# Design review: an antibody Fv against a four helix bundle protein

The target is a four helix bundle protein from the Microgenomates group.

Target sequence: MAEPVQKTSYKNLIVYQKAKALTTDVLSYFSEHKLPYTKEFLIRQLFRSVSSVGANIAEGYGRHYQGSLRQFFAIARGSSFESDYWLEILQEMGEFDGKIISDFINRNTELSKMLTSLMKKTDVSRQ

Starting Fv, with heavy chain (HC) and light chain (LC) each numbered sequentially: VH: QVQLVQSGAEVKKPGASVKVSCKASGYTFTSRLMHWVRQAPGQGLEWMGYIFPRIGISKYNEKFKGKATMTSDTSASTAYMELSSLRSDDTAVYYCARRNDDSFQLGYWGQGTTVTVSS VL: DIVMTQSPSTLSASVGDRVTITCKASQSINRYLAWYQQKPGKAPKLLISDASKLQSGVPSRFSGSGSGTEFTLTISSLQPDDFATYFCQQRSNDYITFGQGTKLEIK

All structures and binding changes described here are computational predictions, not experimental observations.

## Design 1: HC Y50K and HC R54K

The starting Fv is the first template. Lysines replace HC Tyr50, which rests against target Ile100, and HC Arg54, which forms a salt bridge with target Asp25. The pair is predicted to diminish binding sharply and is dropped. No reliable bound structure emerges. Lysine may substitute poorly for the aromatic ring, for arginine's broad charged tip, or for both.

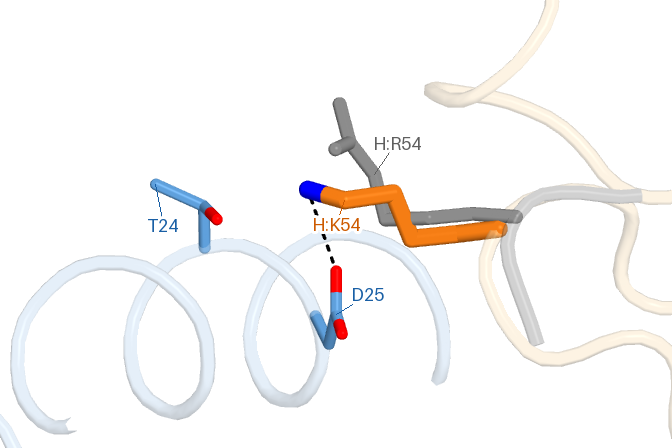
HC R54K beside target Thr24 and Asp25, with the old side chain gray, the new one orange and target residues blue. Only one of the repeated predictions is pictured each time, with dashes for its possible hydrogen bonds; the discussion ignores those that don't recur across predictions.

## Design 2: HC I55N

HC Ile55, which only grazes target Asp25, Asp103 and Arg107, becomes asparagine. This design is expected to be a much weaker binder, so the template stands. The complex cannot be modelled with confidence, and such light contacts do not explain the loss. Isoleucine may help shape CDR-H2.

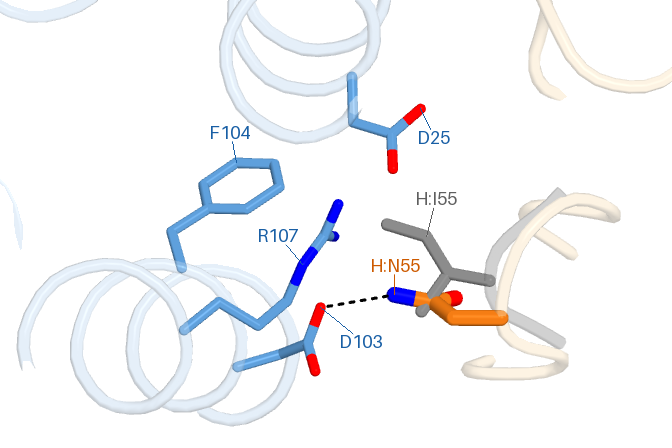
HC I55N near target Asp25, Asp103, Phe104 and Arg107.

## Design 3: HC F104H

Histidine replaces HC Phe104, a CDR-H3 residue lying along target Ser31, Glu32, His33 and Lys34. The mutation is predicted to boost binding and enters the template. Histidine packs against target Glu32 and Lys34, while HC Arg99 gains a salt bridge to that glutamate. A smaller, polar ring probably suits this charged patch better.

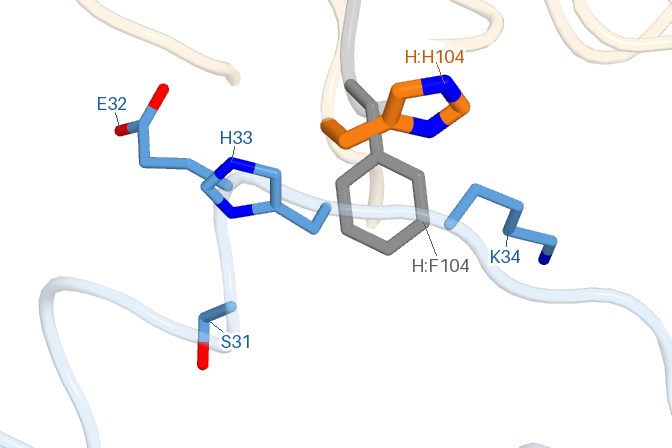
HC F104H with target Ser31, Glu32, His33 and Lys34.

## Design 4: HC Q105G and LC Y32F

HC Gln105 has no persistent target contact, while LC Tyr32 touches target Lys34 and hydrogen-bonds to the backbone of target Leu35. Changing them to glycine and phenylalanine is predicted to be helpful, and both mutations are carried forward.

HC Gly105 also lacks a lasting contact, but LC Phe32 lies against target Lys34, Leu35 and Pro36. HC Tyr50 and LC Asp94 gain hydrogen bonds to target Tyr29. Target His33 loses its bond to LC Asp94 and packs against LC Arg91. Removing the hydroxyl may let the ring settle along the target loop, although neither mutation can be credited alone.

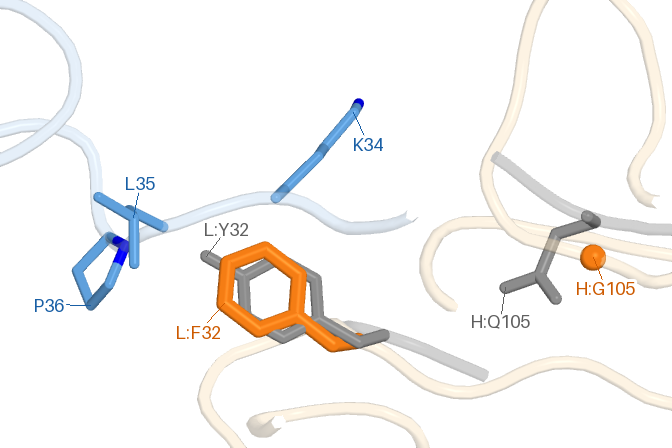
LC Y32F and HC Q105G with target Lys34, Leu35 and Pro36.

## Design 5: LC L54R and LC D94T

Arginine replaces LC Leu54, which has no stable target contact, and threonine replaces LC Asp94. That aspartate hydrogen-bonds to target Tyr29 and the backbones of target Glu95 and Asp97, and touches target Phe96. A much weaker binder is expected, and neither mutation is kept.

LC Arg54 stays off the target. LC Thr94 touches target His33 and Phe96 without the hydrogen bonds, and HC Lys59 loses its salt bridge to target Asp97. This polar network probably outweighs any repulsion between the two nearby aspartates, though LC L54R may contribute to the loss.

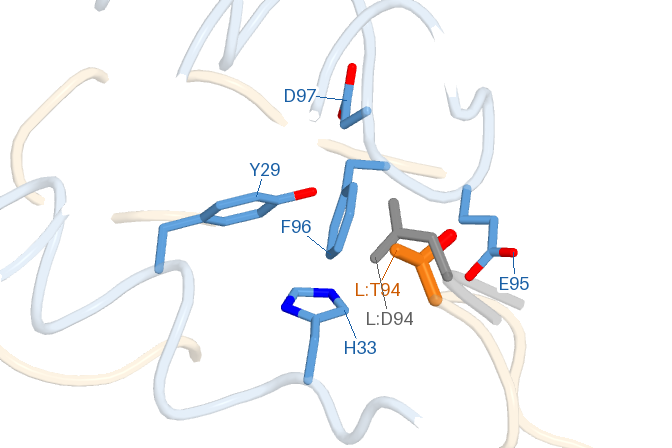
LC D94T among target Tyr29, His33, Glu95, Phe96 and Asp97.

## Design 6: HC R99I and LC R91E

HC Arg99 and LC Arg91 both form salt bridges with target Glu32 and hydrogen-bond to the target backbone, at Ser31 and Glu32 respectively. Substituting isoleucine and glutamate is predicted to be very harmful, leaving the template unchanged. HC Ile99 still packs against target Glu32, but LC Glu91 scarcely reaches it. The likely cause is that this target acid loses both positive partners and gains a negative neighbor.

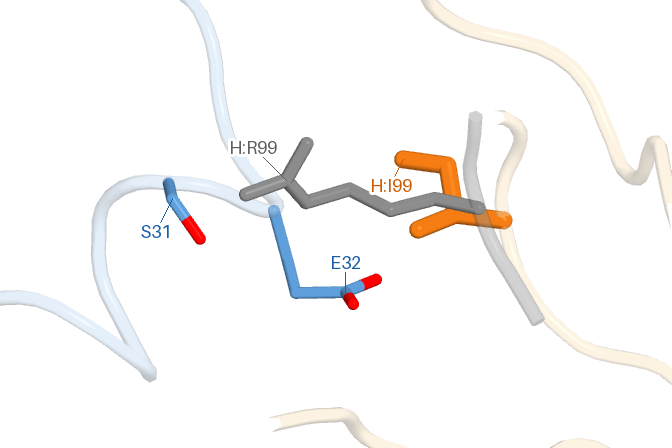
HC R99I beside target Ser31 and Glu32.

## Design 7: LC F32M

LC Phe32, which covers target Lys34, Leu35 and Pro36, becomes methionine. The change is predicted to diminish binding, so phenylalanine stays. Methionine reaches the same residues, but HC Tyr50 loses its hydrogen bond to target Tyr29. A flat, rigid ring may support this loop better than a flexible chain.

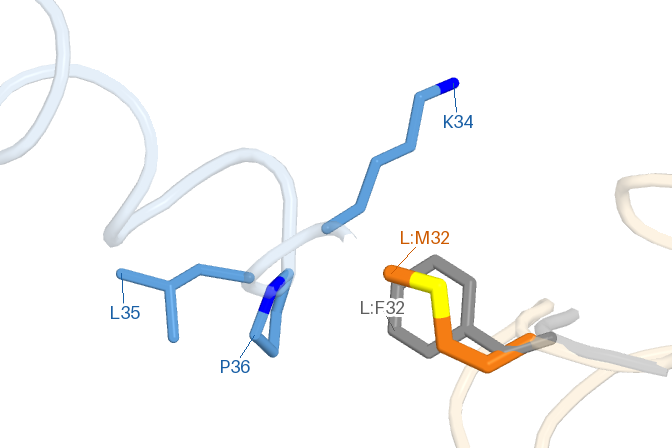
LC F32M against target Lys34, Leu35 and Pro36.

## Design 8: LC N93S

Serine replaces LC Asn93, which brushes target His33 and Glu95. The result is expected to be a weaker binder and is set aside. Serine's contacts are equally faint, but target His33 now engages LC Asp94 and loses its packing with LC Arg91. The effect may be indirect, with asparagine positioning its CDR-L3 neighbors.

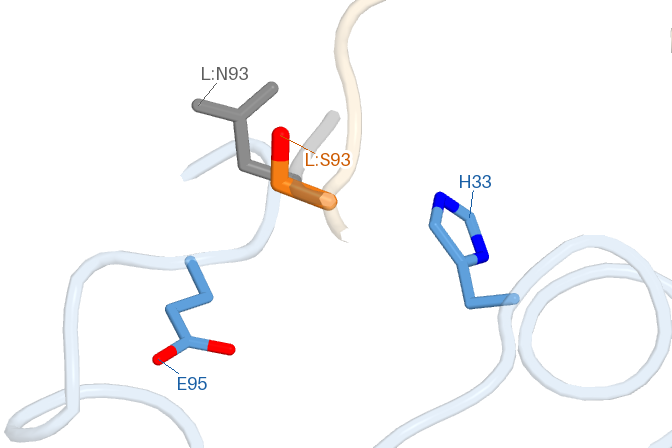
LC N93S near target His33 and Glu95.

## Design 9: HC L33N

HC Leu33, nestled against target Tyr29 and Glu32, becomes asparagine. This mutation is predicted to diminish binding greatly, and the template keeps leucine. No dependable binding geometry is found. Because the two side chains are similar in size, the loss suggests a need for nonpolar surface against the target's tyrosine ring.

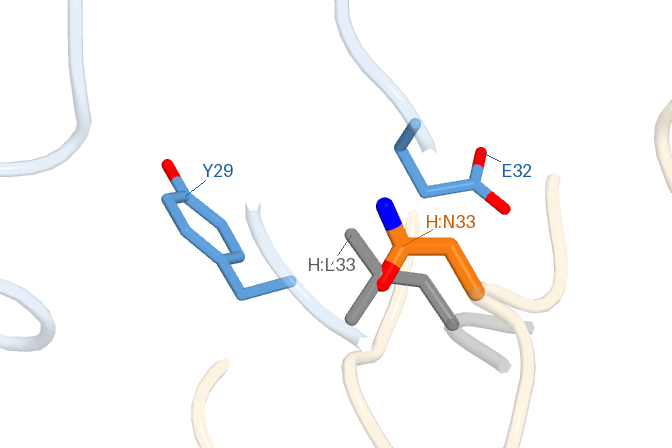
HC L33N with target Tyr29 and Glu32.

## Design 10: HC S31D and HC R99K

Aspartate replaces HC Ser31, whose backbone hydrogen-bonds to target Ser28. Lysine replaces HC Arg99, the partner of target Ser31 and Glu32. Together they are predicted to be harmful and are not retained.

HC Asp31 preserves the backbone bond. HC Lys99 touches target Glu32 but makes neither the salt bridge nor the hydrogen bond to target Ser31. Arginine's reach and multiple donors probably matter beyond its charge, though the two mutations are not separated.

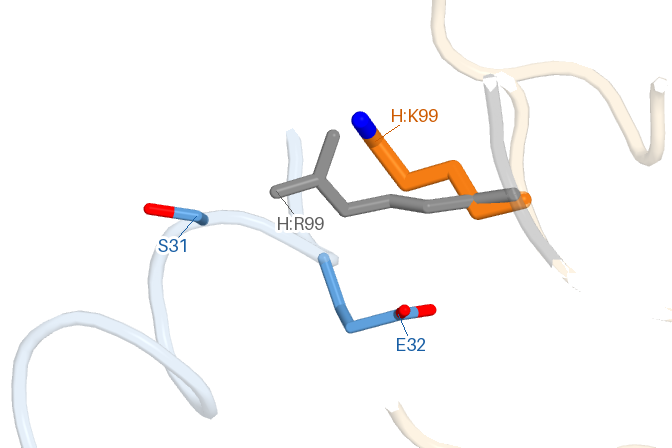
HC R99K beside target Ser31 and Glu32.

## Design 11: HC S58A and LC N30H

HC Ser58 hydrogen-bonds through its backbone to target Lys99, and LC Asn30 skims target Pro36. With alanine and histidine in their places, the design is expected to be a stronger binder and becomes the template.

LC His30 packs against target Pro36, whereas HC Ala58 hardly meets target Lys99, and LC Asp94 loses its bond to target Tyr29. Ring packing on proline may outweigh the lost hydrogen bonds, but each mutation's share is unknown.

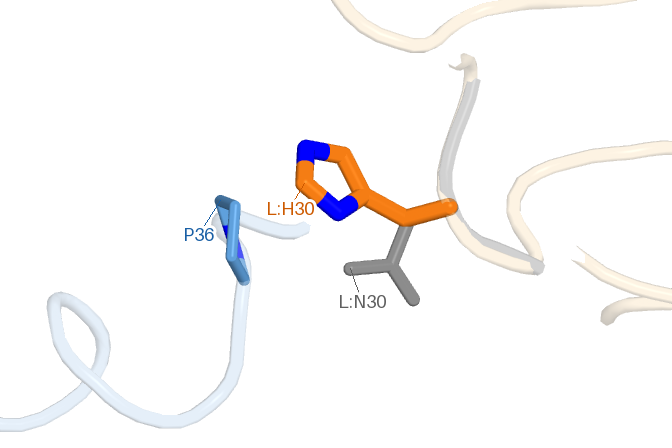
LC N30H next to target Pro36.

## Design 12: HC R32P and HC I55Y

Proline replaces HC Arg32, in marginal contact with target Glu32, and tyrosine replaces HC Ile55, which now rests on target Ile100. The combination is predicted to be severely harmful and is discarded.

HC Pro32 only grazes the target. HC Tyr55 reaches target Asp103, Phe104 and Arg107, hydrogen-bonding to the last. However, HC Arg54 now lies near the like-charged target Arg107, HC Tyr50 leaves target Tyr29, and LC Asp94 loses its backbone bond to target Glu95. Tyrosine's bulk or proline's rigidity may displace the surrounding interface.

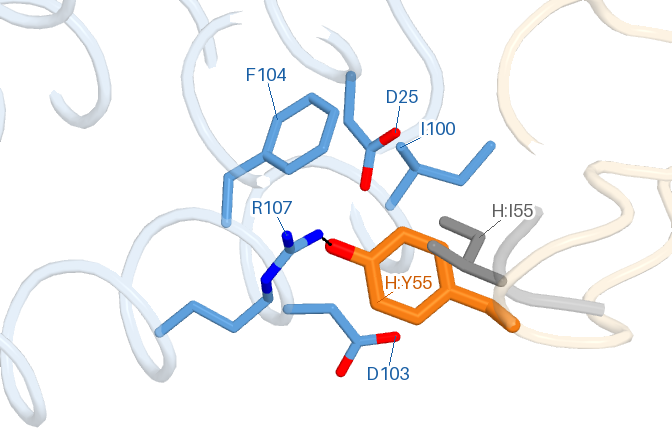
HC I55Y with target Asp25, Ile100, Asp103, Phe104 and Arg107.

## Design 13: HC H35R and HC F52Q

HC His35 hydrogen-bonds to target Glu32, and HC Phe52 sits among target Asp25, Tyr29, Ile100 and Phe104. Exchanging them for arginine and glutamine is predicted to diminish binding steeply, so the template holds. The Fv cannot be placed reliably on the target. Glutamine may leave the hydrophobic patch poorly covered, and arginine may crowd its neighbors.

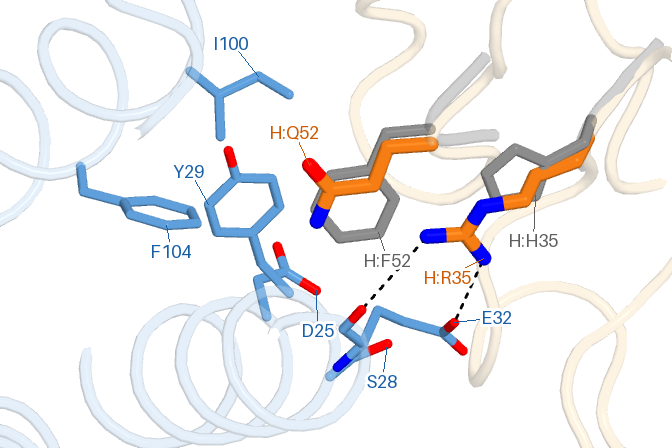
HC F52Q and HC H35R with target Asp25, Ser28, Tyr29, Glu32, Ile100 and Phe104.

## Design 14: HC L33W and HC R54D

Tryptophan replaces HC Leu33, which contacts target Tyr29 and Glu32, and aspartate replaces HC Arg54, the salt-bridge partner of target Asp25. The expected result is a far weaker binder, and neither mutation is adopted. The new contacts are too uncertain to describe. Tryptophan may be too large, and aspartate would plausibly repel target Asp25.

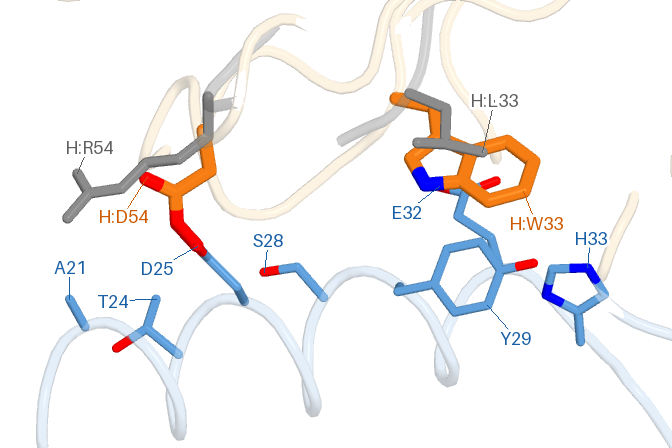
HC L33W and HC R54D near target residues including Asp25, Tyr29 and Glu32.

## The final design and what the predictions favor

Design 11 is the best overall and is expected to be a much stronger binder than the starting Fv. It carries HC S58A, F104H and Q105G, plus LC N30H and Y32F.

Final sequence: VH: QVQLVQSGAEVKKPGASVKVSCKASGYTFTSRLMHWVRQAPGQGLEWMGYIFPRIGIAKYNEKFKGKATMTSDTSASTAYMELSSLRSDDTAVYYCARRNDDSHGLGYWGQGTTVTVSS VL: DIVMTQSPSTLSASVGDRVTITCKASQSIHRFLAWYQQKPGKAPKLLISDASKLQSGVPSRFSGSGSGTEFTLTISSLQPDDFATYFCQQRSNDYITFGQGTKLEIK

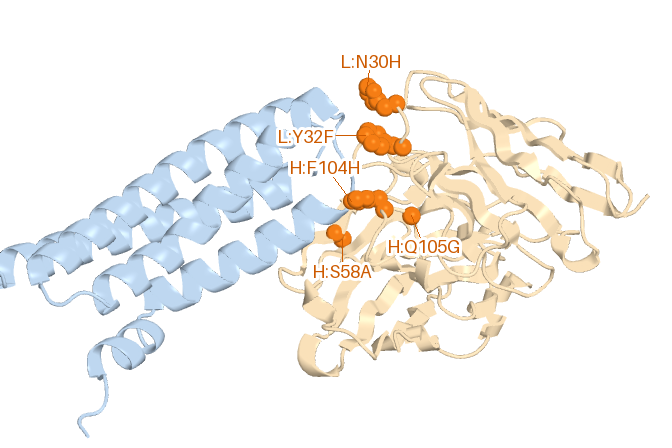
The final complex, with the target pale blue, the binder pale orange and side chains that differ from the start as orange spheres.

The predictions favor surrounding target Glu32 with HC Arg99, LC Arg91 and HC His35, with histidine preferred over phenylalanine at HC 104. The hydrophobic patch around target Tyr29 and Ile100 is best served by medium aliphatic residues at HC 33 and 55 and aromatics at HC 50 and 52. Along target Lys34 to Pro36, rings are favored: LC Phe32 and possibly LC His30.

The favored interface also pairs HC Arg54 with target Asp25, HC Lys59 with target Asp97, and LC Asp50 with target Lys34, while retaining LC Asn93 and Asp94.

Single mutations argue against asparagine at HC 33 or 55, methionine at LC 32 and serine at LC 93. Paired mutations suggest, less certainly, avoiding added bulk or polarity at the hydrophobic patch and replacement of the salt-bridging arginines, even by lysine.